# Redesigning a nanobody against a thioredoxin family protein

The nanobody covers a surface of helix, loops and a little strand on its target, a thioredoxin family protein from Bacteroidota. All structures and binding outcomes here are computer predictions, not measurements.

Target: MVAASSSLVLVDFGSRYCGACKKLIPVLDSLKANSAFTPKVISIEVYDNTNLAKELKVNVLPTLVLYKDGKEVWKKQGFSSTAQVIAQTELAKNGLAANNK

Starting nanobody, numbered sequentially: QVQLQESGGGLVQPGGSLRLSCAASGDTSSIYLMGWYRQSPGKQRELVATIDSDGNALHVYSVKGRFTISRENAKNAWYLQMNSLKPEDTGVYYCHARLLSGGESWGQGTQVTVSS

At the start, binder H59 and Y61 make backbone hydrogen bonds with the target loop containing N59 and L61. Binder L33, H96 and R98 meet target Y47, while framework residues Y37 and L47 rest on target Y17.

## L58→I and R98→Y

How do L58→I and R98→Y affect the predicted favourability of binding? It drops sharply.

Binder L58 originally touches target V46 and N59, while R98 forms a salt bridge with target D48. The variant has no reliable placement. Tyrosine removes a charge and isoleucine branches nearer the backbone; either could be responsible.

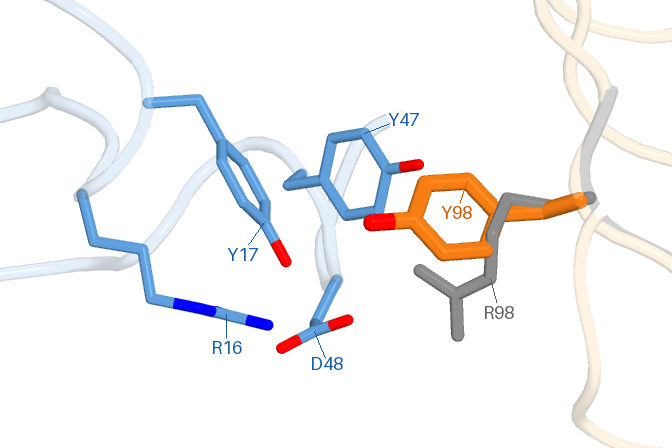
R98→Y overlaid on the earlier pose near target R16, Y17, Y47 and D48, with the old side chain gray, the new orange and the target blue. Throughout, dashed lines are the polar contacts of just the one model drawn; the description keeps to bonds found in a majority of the models.

## D52→F

True or false: D52→F strengthens predicted binding. False; it is essentially unchanged.

Phenylalanine rests against target T50, which aspartate only grazes, but binder R98 loses its salt bridge. These effects may cancel, and the starting design stays.

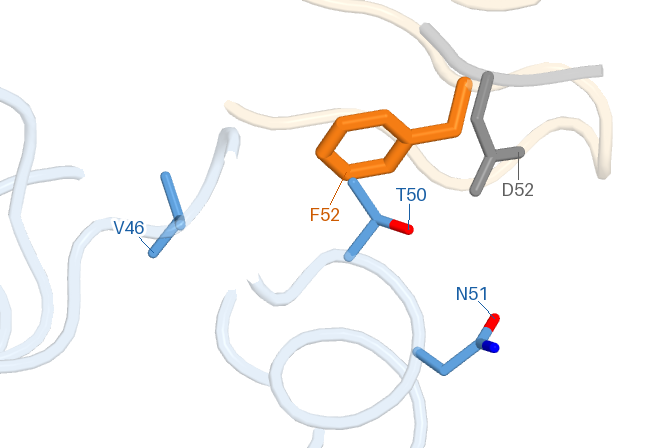
D52→F beside target V46, T50 and N51.

## D54→N and R98→K

Is the variant with D54→N and R98→K predicted to bind more tightly than the starting design? Yes, and both substitutions carry forward.

Lysine preserves the positive charge and the contacts with target Y47 and D48. Neither residue at binder position 54 touches the target steadily, so the contacts leave the gain unexplained.

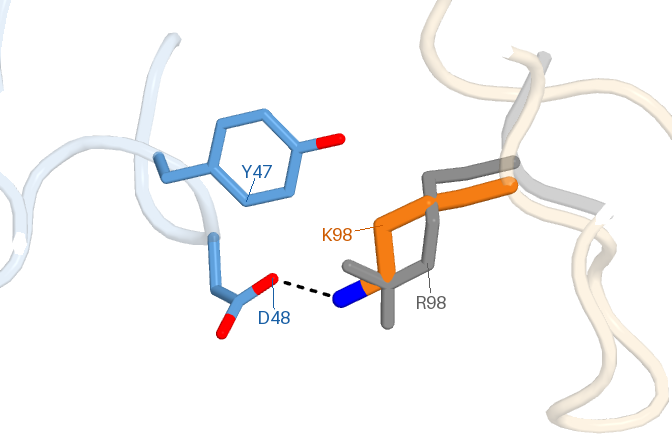
R98→K beside target Y47 and D48.

## N56→S

Is N56→S a predicted improvement on the best design so far? No, a step backward.

Serine keeps asparagine's packing against target K54 and adds a hydrogen bond to it. The contacts do not explain the decline, and an extra hydrogen bond evidently guarantees nothing.

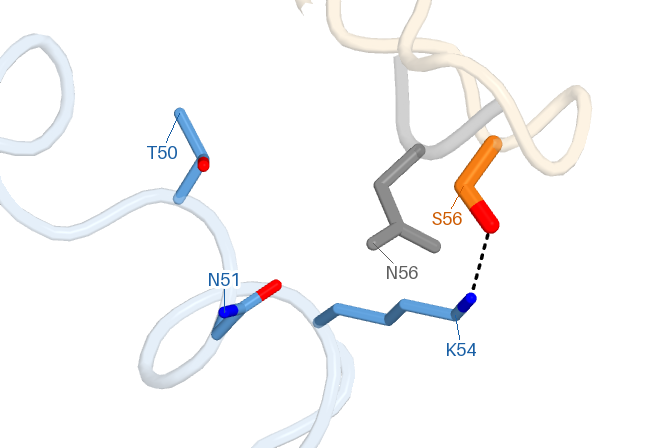
N56→S beside target T50, N51 and K54.

## L33→F, D52→E and A57→M

After L33→F, D52→E and A57→M, is the binder expected to attach better? No, less well.

Binder F33 keeps target Y47 and reaches target T50, which E52 also meets. M57, like alanine, only brushes target N59. The binder's own T50 loses its packing against target Y47, possibly through crowding, but no single substitution can be blamed.

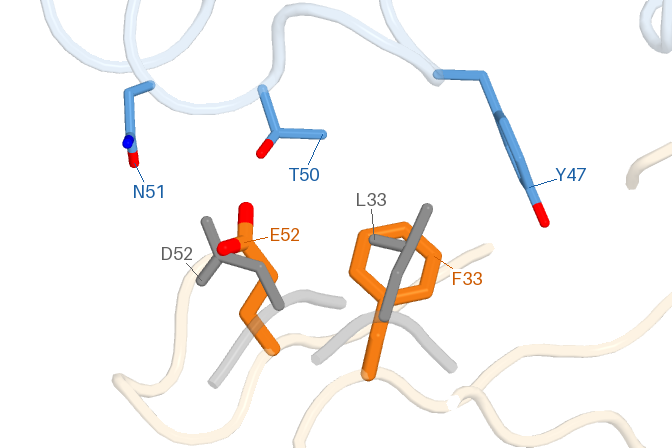
L33→F and D52→E beside target Y47, T50 and N51.

## K98→R

How does K98→R affect the computed favourability of binding? It goes up, and arginine is kept.

Both side chains touch target Y47 and pair with D48. Arginine's broad, flat charged group may suit them better, despite approaching the positive target R16. Only D54→N now separates this design from the start, so that substitution helps by itself.

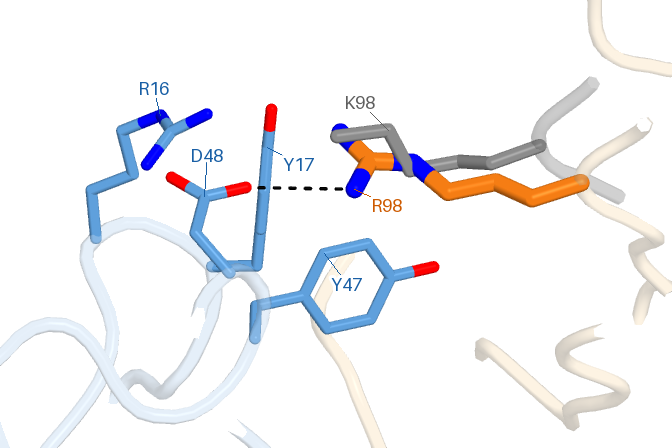
K98→R beside target R16, Y17, Y47 and D48.

## N56→S and L58→F

True or false: N56→S with L58→F strengthens predicted binding. False; it gets much weaker.

The old residues touch target K54, V46 and N59, whereas the variant finds no dependable pose. Serine has already proved costly alone, and the larger ring may be hard to accommodate in these surroundings.

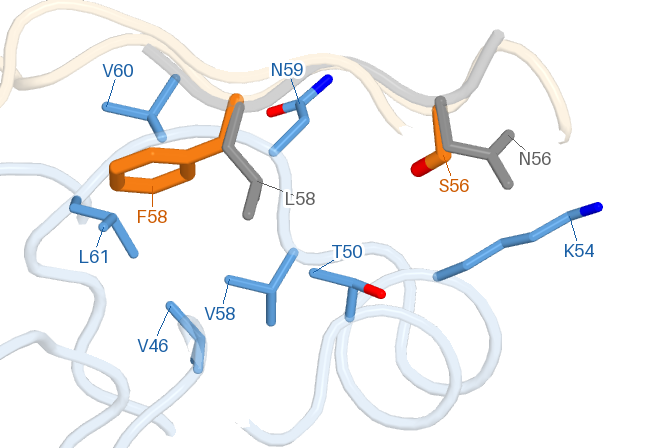
L58→F and N56→S overlaid on the earlier pose near target V46, K54 and N59.

## D52→K and L58→Y

Is the variant with D52→K and L58→Y modelled to bind more tightly than the best design so far? No, far more weakly.

Lysine reverses a charge near target T50 and N51, and tyrosine puts a bulky, polar-tipped ring where leucine meets target V46 and N59. Either could interfere, but the new contacts cannot be read with confidence.

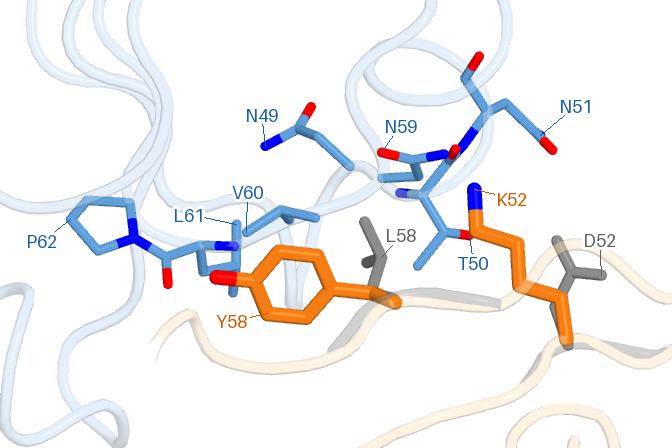
L58→Y and D52→K overlaid on the earlier pose near target T50, N51, N59 and L61.

## L58→F

Would you expect L58→F alone to improve on the best design so far? It is predicted to be a large step backward.

This substitution by itself leaves the binder without a convincing pose. With its present neighbours, binder position 58 apparently fits leucine against target V46 and N59 more easily than a rigid ring.

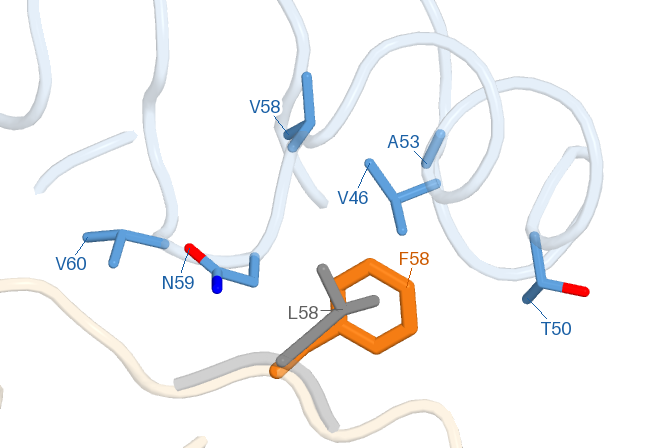
L58→F beside target V46, A53, V58 and N59.

## D52→F, N56→S and L58→F

After D52→F, N56→S and L58→F together, is the binder predicted to attach better? Yes, and all three carry forward.

Binder F58 extends leucine's contacts with target V46 and N59 to A53, V58 and L61, a largely hydrophobic patch suited to a phenyl ring. F52 lies against target Y47 and T50. S56 leaves target K54 to touch T50 and hydrogen-bond to its backbone, while binder N54 gains hydrogen bonds to both. In the framework, Y37 loses target Y17 and Y47, and binder L47 gives up its backbone bond to Y17 but gains target C18.

None of these substitutions helps when tried alone, which suggests that together they seat the binder differently. Adding D52→F is the only difference from the unsuccessful N56→S and L58→F pair, so its value depends on its neighbours.

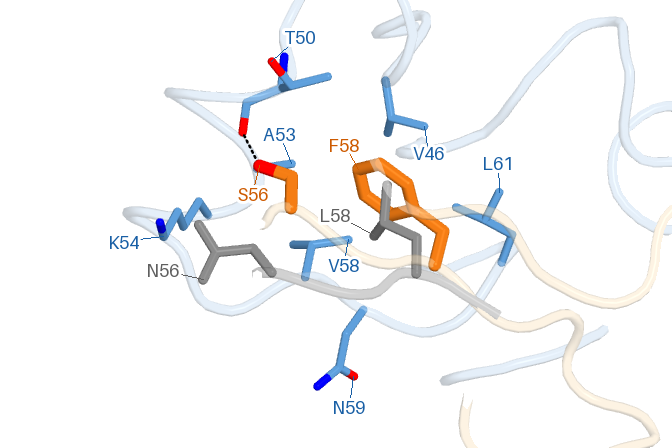
L58→F and N56→S beside target V46, T50, A53, K54, V58 and L61.

## A57→Y and H59→M

How do A57→Y and H59→M affect the predicted favourability of binding? It hardly moves, and neither is kept.

Where alanine only skims the target, tyrosine adds packing and a backbone hydrogen bond with target N59. Methionine retains histidine's bonds to target N59 and L61, which involve only backbone atoms. Binder R98 nears the positive target R16, perhaps offsetting a gain.

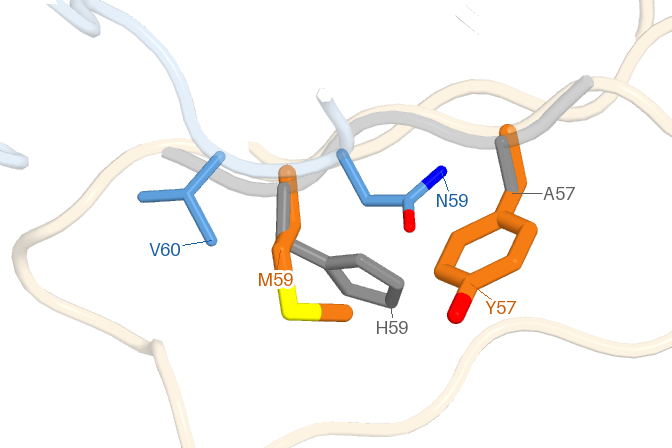
H59→M and A57→Y beside target N59 and V60.

## A57→T and R98→W

True or false: A57→T with R98→W strengthens computed binding. False; it becomes far weaker.

In the best design so far, R98 touches and hydrogen-bonds to target Y17, while A57 makes little contact. The variant cannot be placed reliably. Bulky, uncharged tryptophan is a plausible cause, though threonine may contribute.

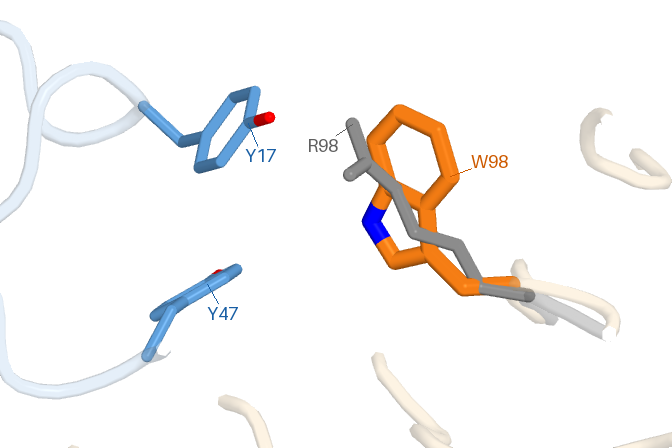
R98→W overlaid on the earlier pose near target Y17 and Y47.

## A57→Y and L100→P

Is the variant with A57→Y and L100→P predicted to bind more tightly than the best design so far? Yes, and both are kept.

Binder Y57 again gains packing and a backbone hydrogen bond with target N59. Position 100 has no lasting target contact before or after, although proline might stiffen CDR3. Tyrosine brings no net gain alongside H59→M, so the credit stays with the pair.

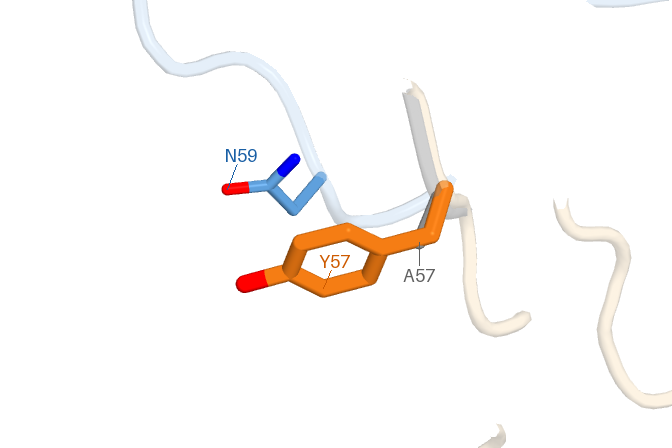
A57→Y beside target N59.

## L33→W and F52→L

Are L33→W and F52→L a predicted improvement? No, a large step backward.

Tryptophan still touches target Y47, but binder L52 loses that ring and keeps only target T50. Binder N54 and S56 lose their hydrogen bonds to that threonine, while framework contacts with target Y17 return. This suggests a slide toward the earlier seating, which either substitution could drive.

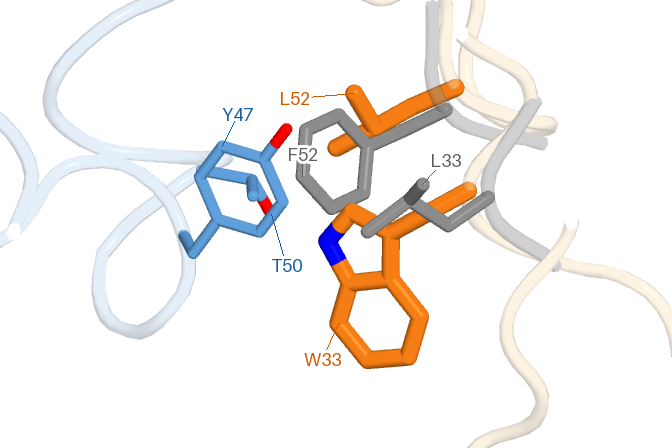
F52→L and L33→W beside target Y47 and T50.

## L33→Y and Y57→N

After L33→Y and Y57→N, is the binder expected to attach better? No, less well.

Binder Y33 meets target Y47 as leucine does. The smaller N57 scarcely reaches target N59, losing both packing and the backbone hydrogen bond. That loss may explain the decline, though the ring at position 33 could share the blame.

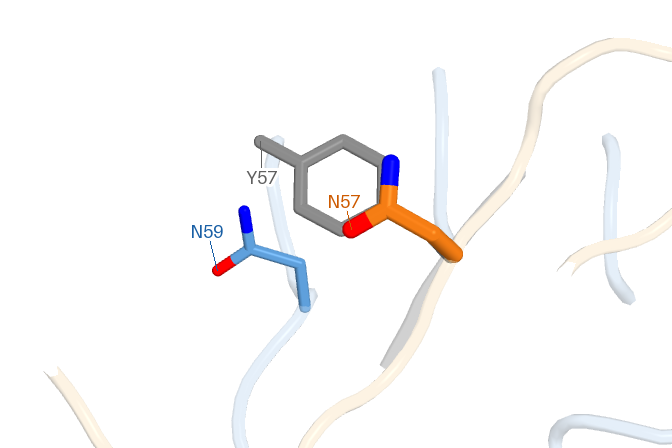
Y57→N beside target N59.

## F58→M

How does F58→M affect the modelled favourability of binding? It falls steeply.

Methionine keeps target V46, N59 and L61 but misses A53 and V58. Binder S56 shifts from target T50 back to K54, and Y57 loses its hydrogen bond, although binder N54 gains one. A flexible hydrophobic chain seems unable to fill the patch and brace CDR2 as the ring does.

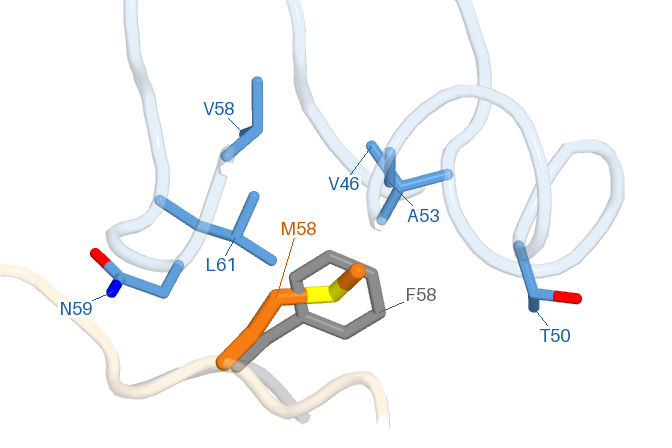
F58→M beside target V46, A53, V58, N59 and L61.

## N54→S and F58→Y

True or false: N54→S with F58→Y strengthens predicted binding. False; it gets much weaker.

Tyrosine touches the same residues as phenylalanine, but its hydroxyl may be costly to bury among them. Serine keeps the backbone bond with target K54 yet loses asparagine's hydrogen bonds to target T50 and N51. Binder S56 also stops packing against that threonine. Either substitution could account for the drop.

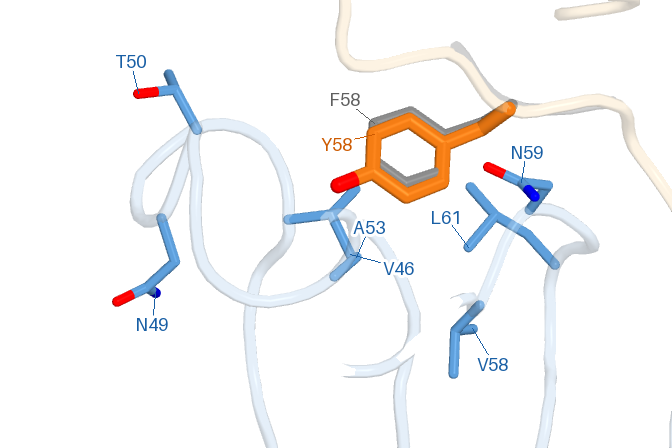
F58→Y beside target V46, T50, A53, V58 and L61.

## The resulting design

The best design overall is the variant that adds A57→Y and L100→P, on top of D52→F, D54→N, N56→S and L58→F. It is predicted to bind far better than the start, with a confidently modelled interface.

Final sequence: QVQLQESGGGLVQPGGSLRLSCAASGDTSSIYLMGWYRQSPGKQRELVATIFSNGSYFHVYSVKGRFTISRENAKNAWYLQMNSLKPEDTGVYYCHARLPSGGESWGQGTQVTVSS

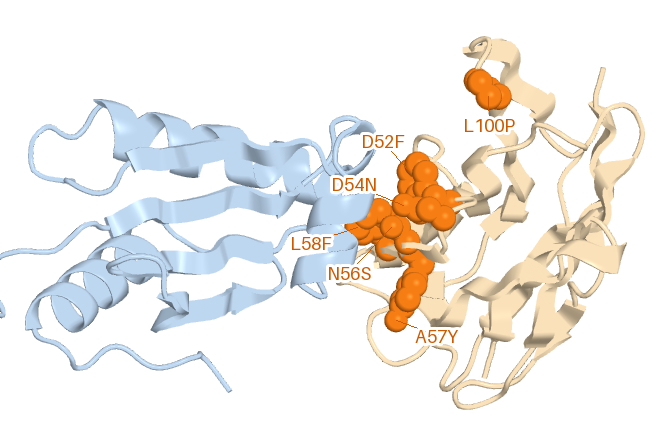
The final complex, with the target pale blue, the binder pale orange and side chains that differ from the start as orange spheres.

## What this target wants

The predictions favor an interface centred on CDR2. Phenylalanine at binder position 58 covers target V46, A53, V58 and L61, in company with F52 against target Y47 and T50 and a small S56 bonded to the helix backbone. Binder N54 supplies polar contacts with target T50 and N51, and Y57, introduced with P100, lies against target N59.

Around this core, they favor keeping the backbone pairing of binder H59 and Y61 with the target loop, binder K64 at target Q77, L33 on target Y47, and R98 bonded to target Y17.

They disfavor F58 without its partners, and methionine in its place. Variants with isoleucine or tyrosine at binder position 58, or aromatic rings at 33 or 98, also fare worse, though always alongside other substitutions. Neighbouring CDR2 substitutions are best judged together, since ones that fail separately can improve predicted binding in combination.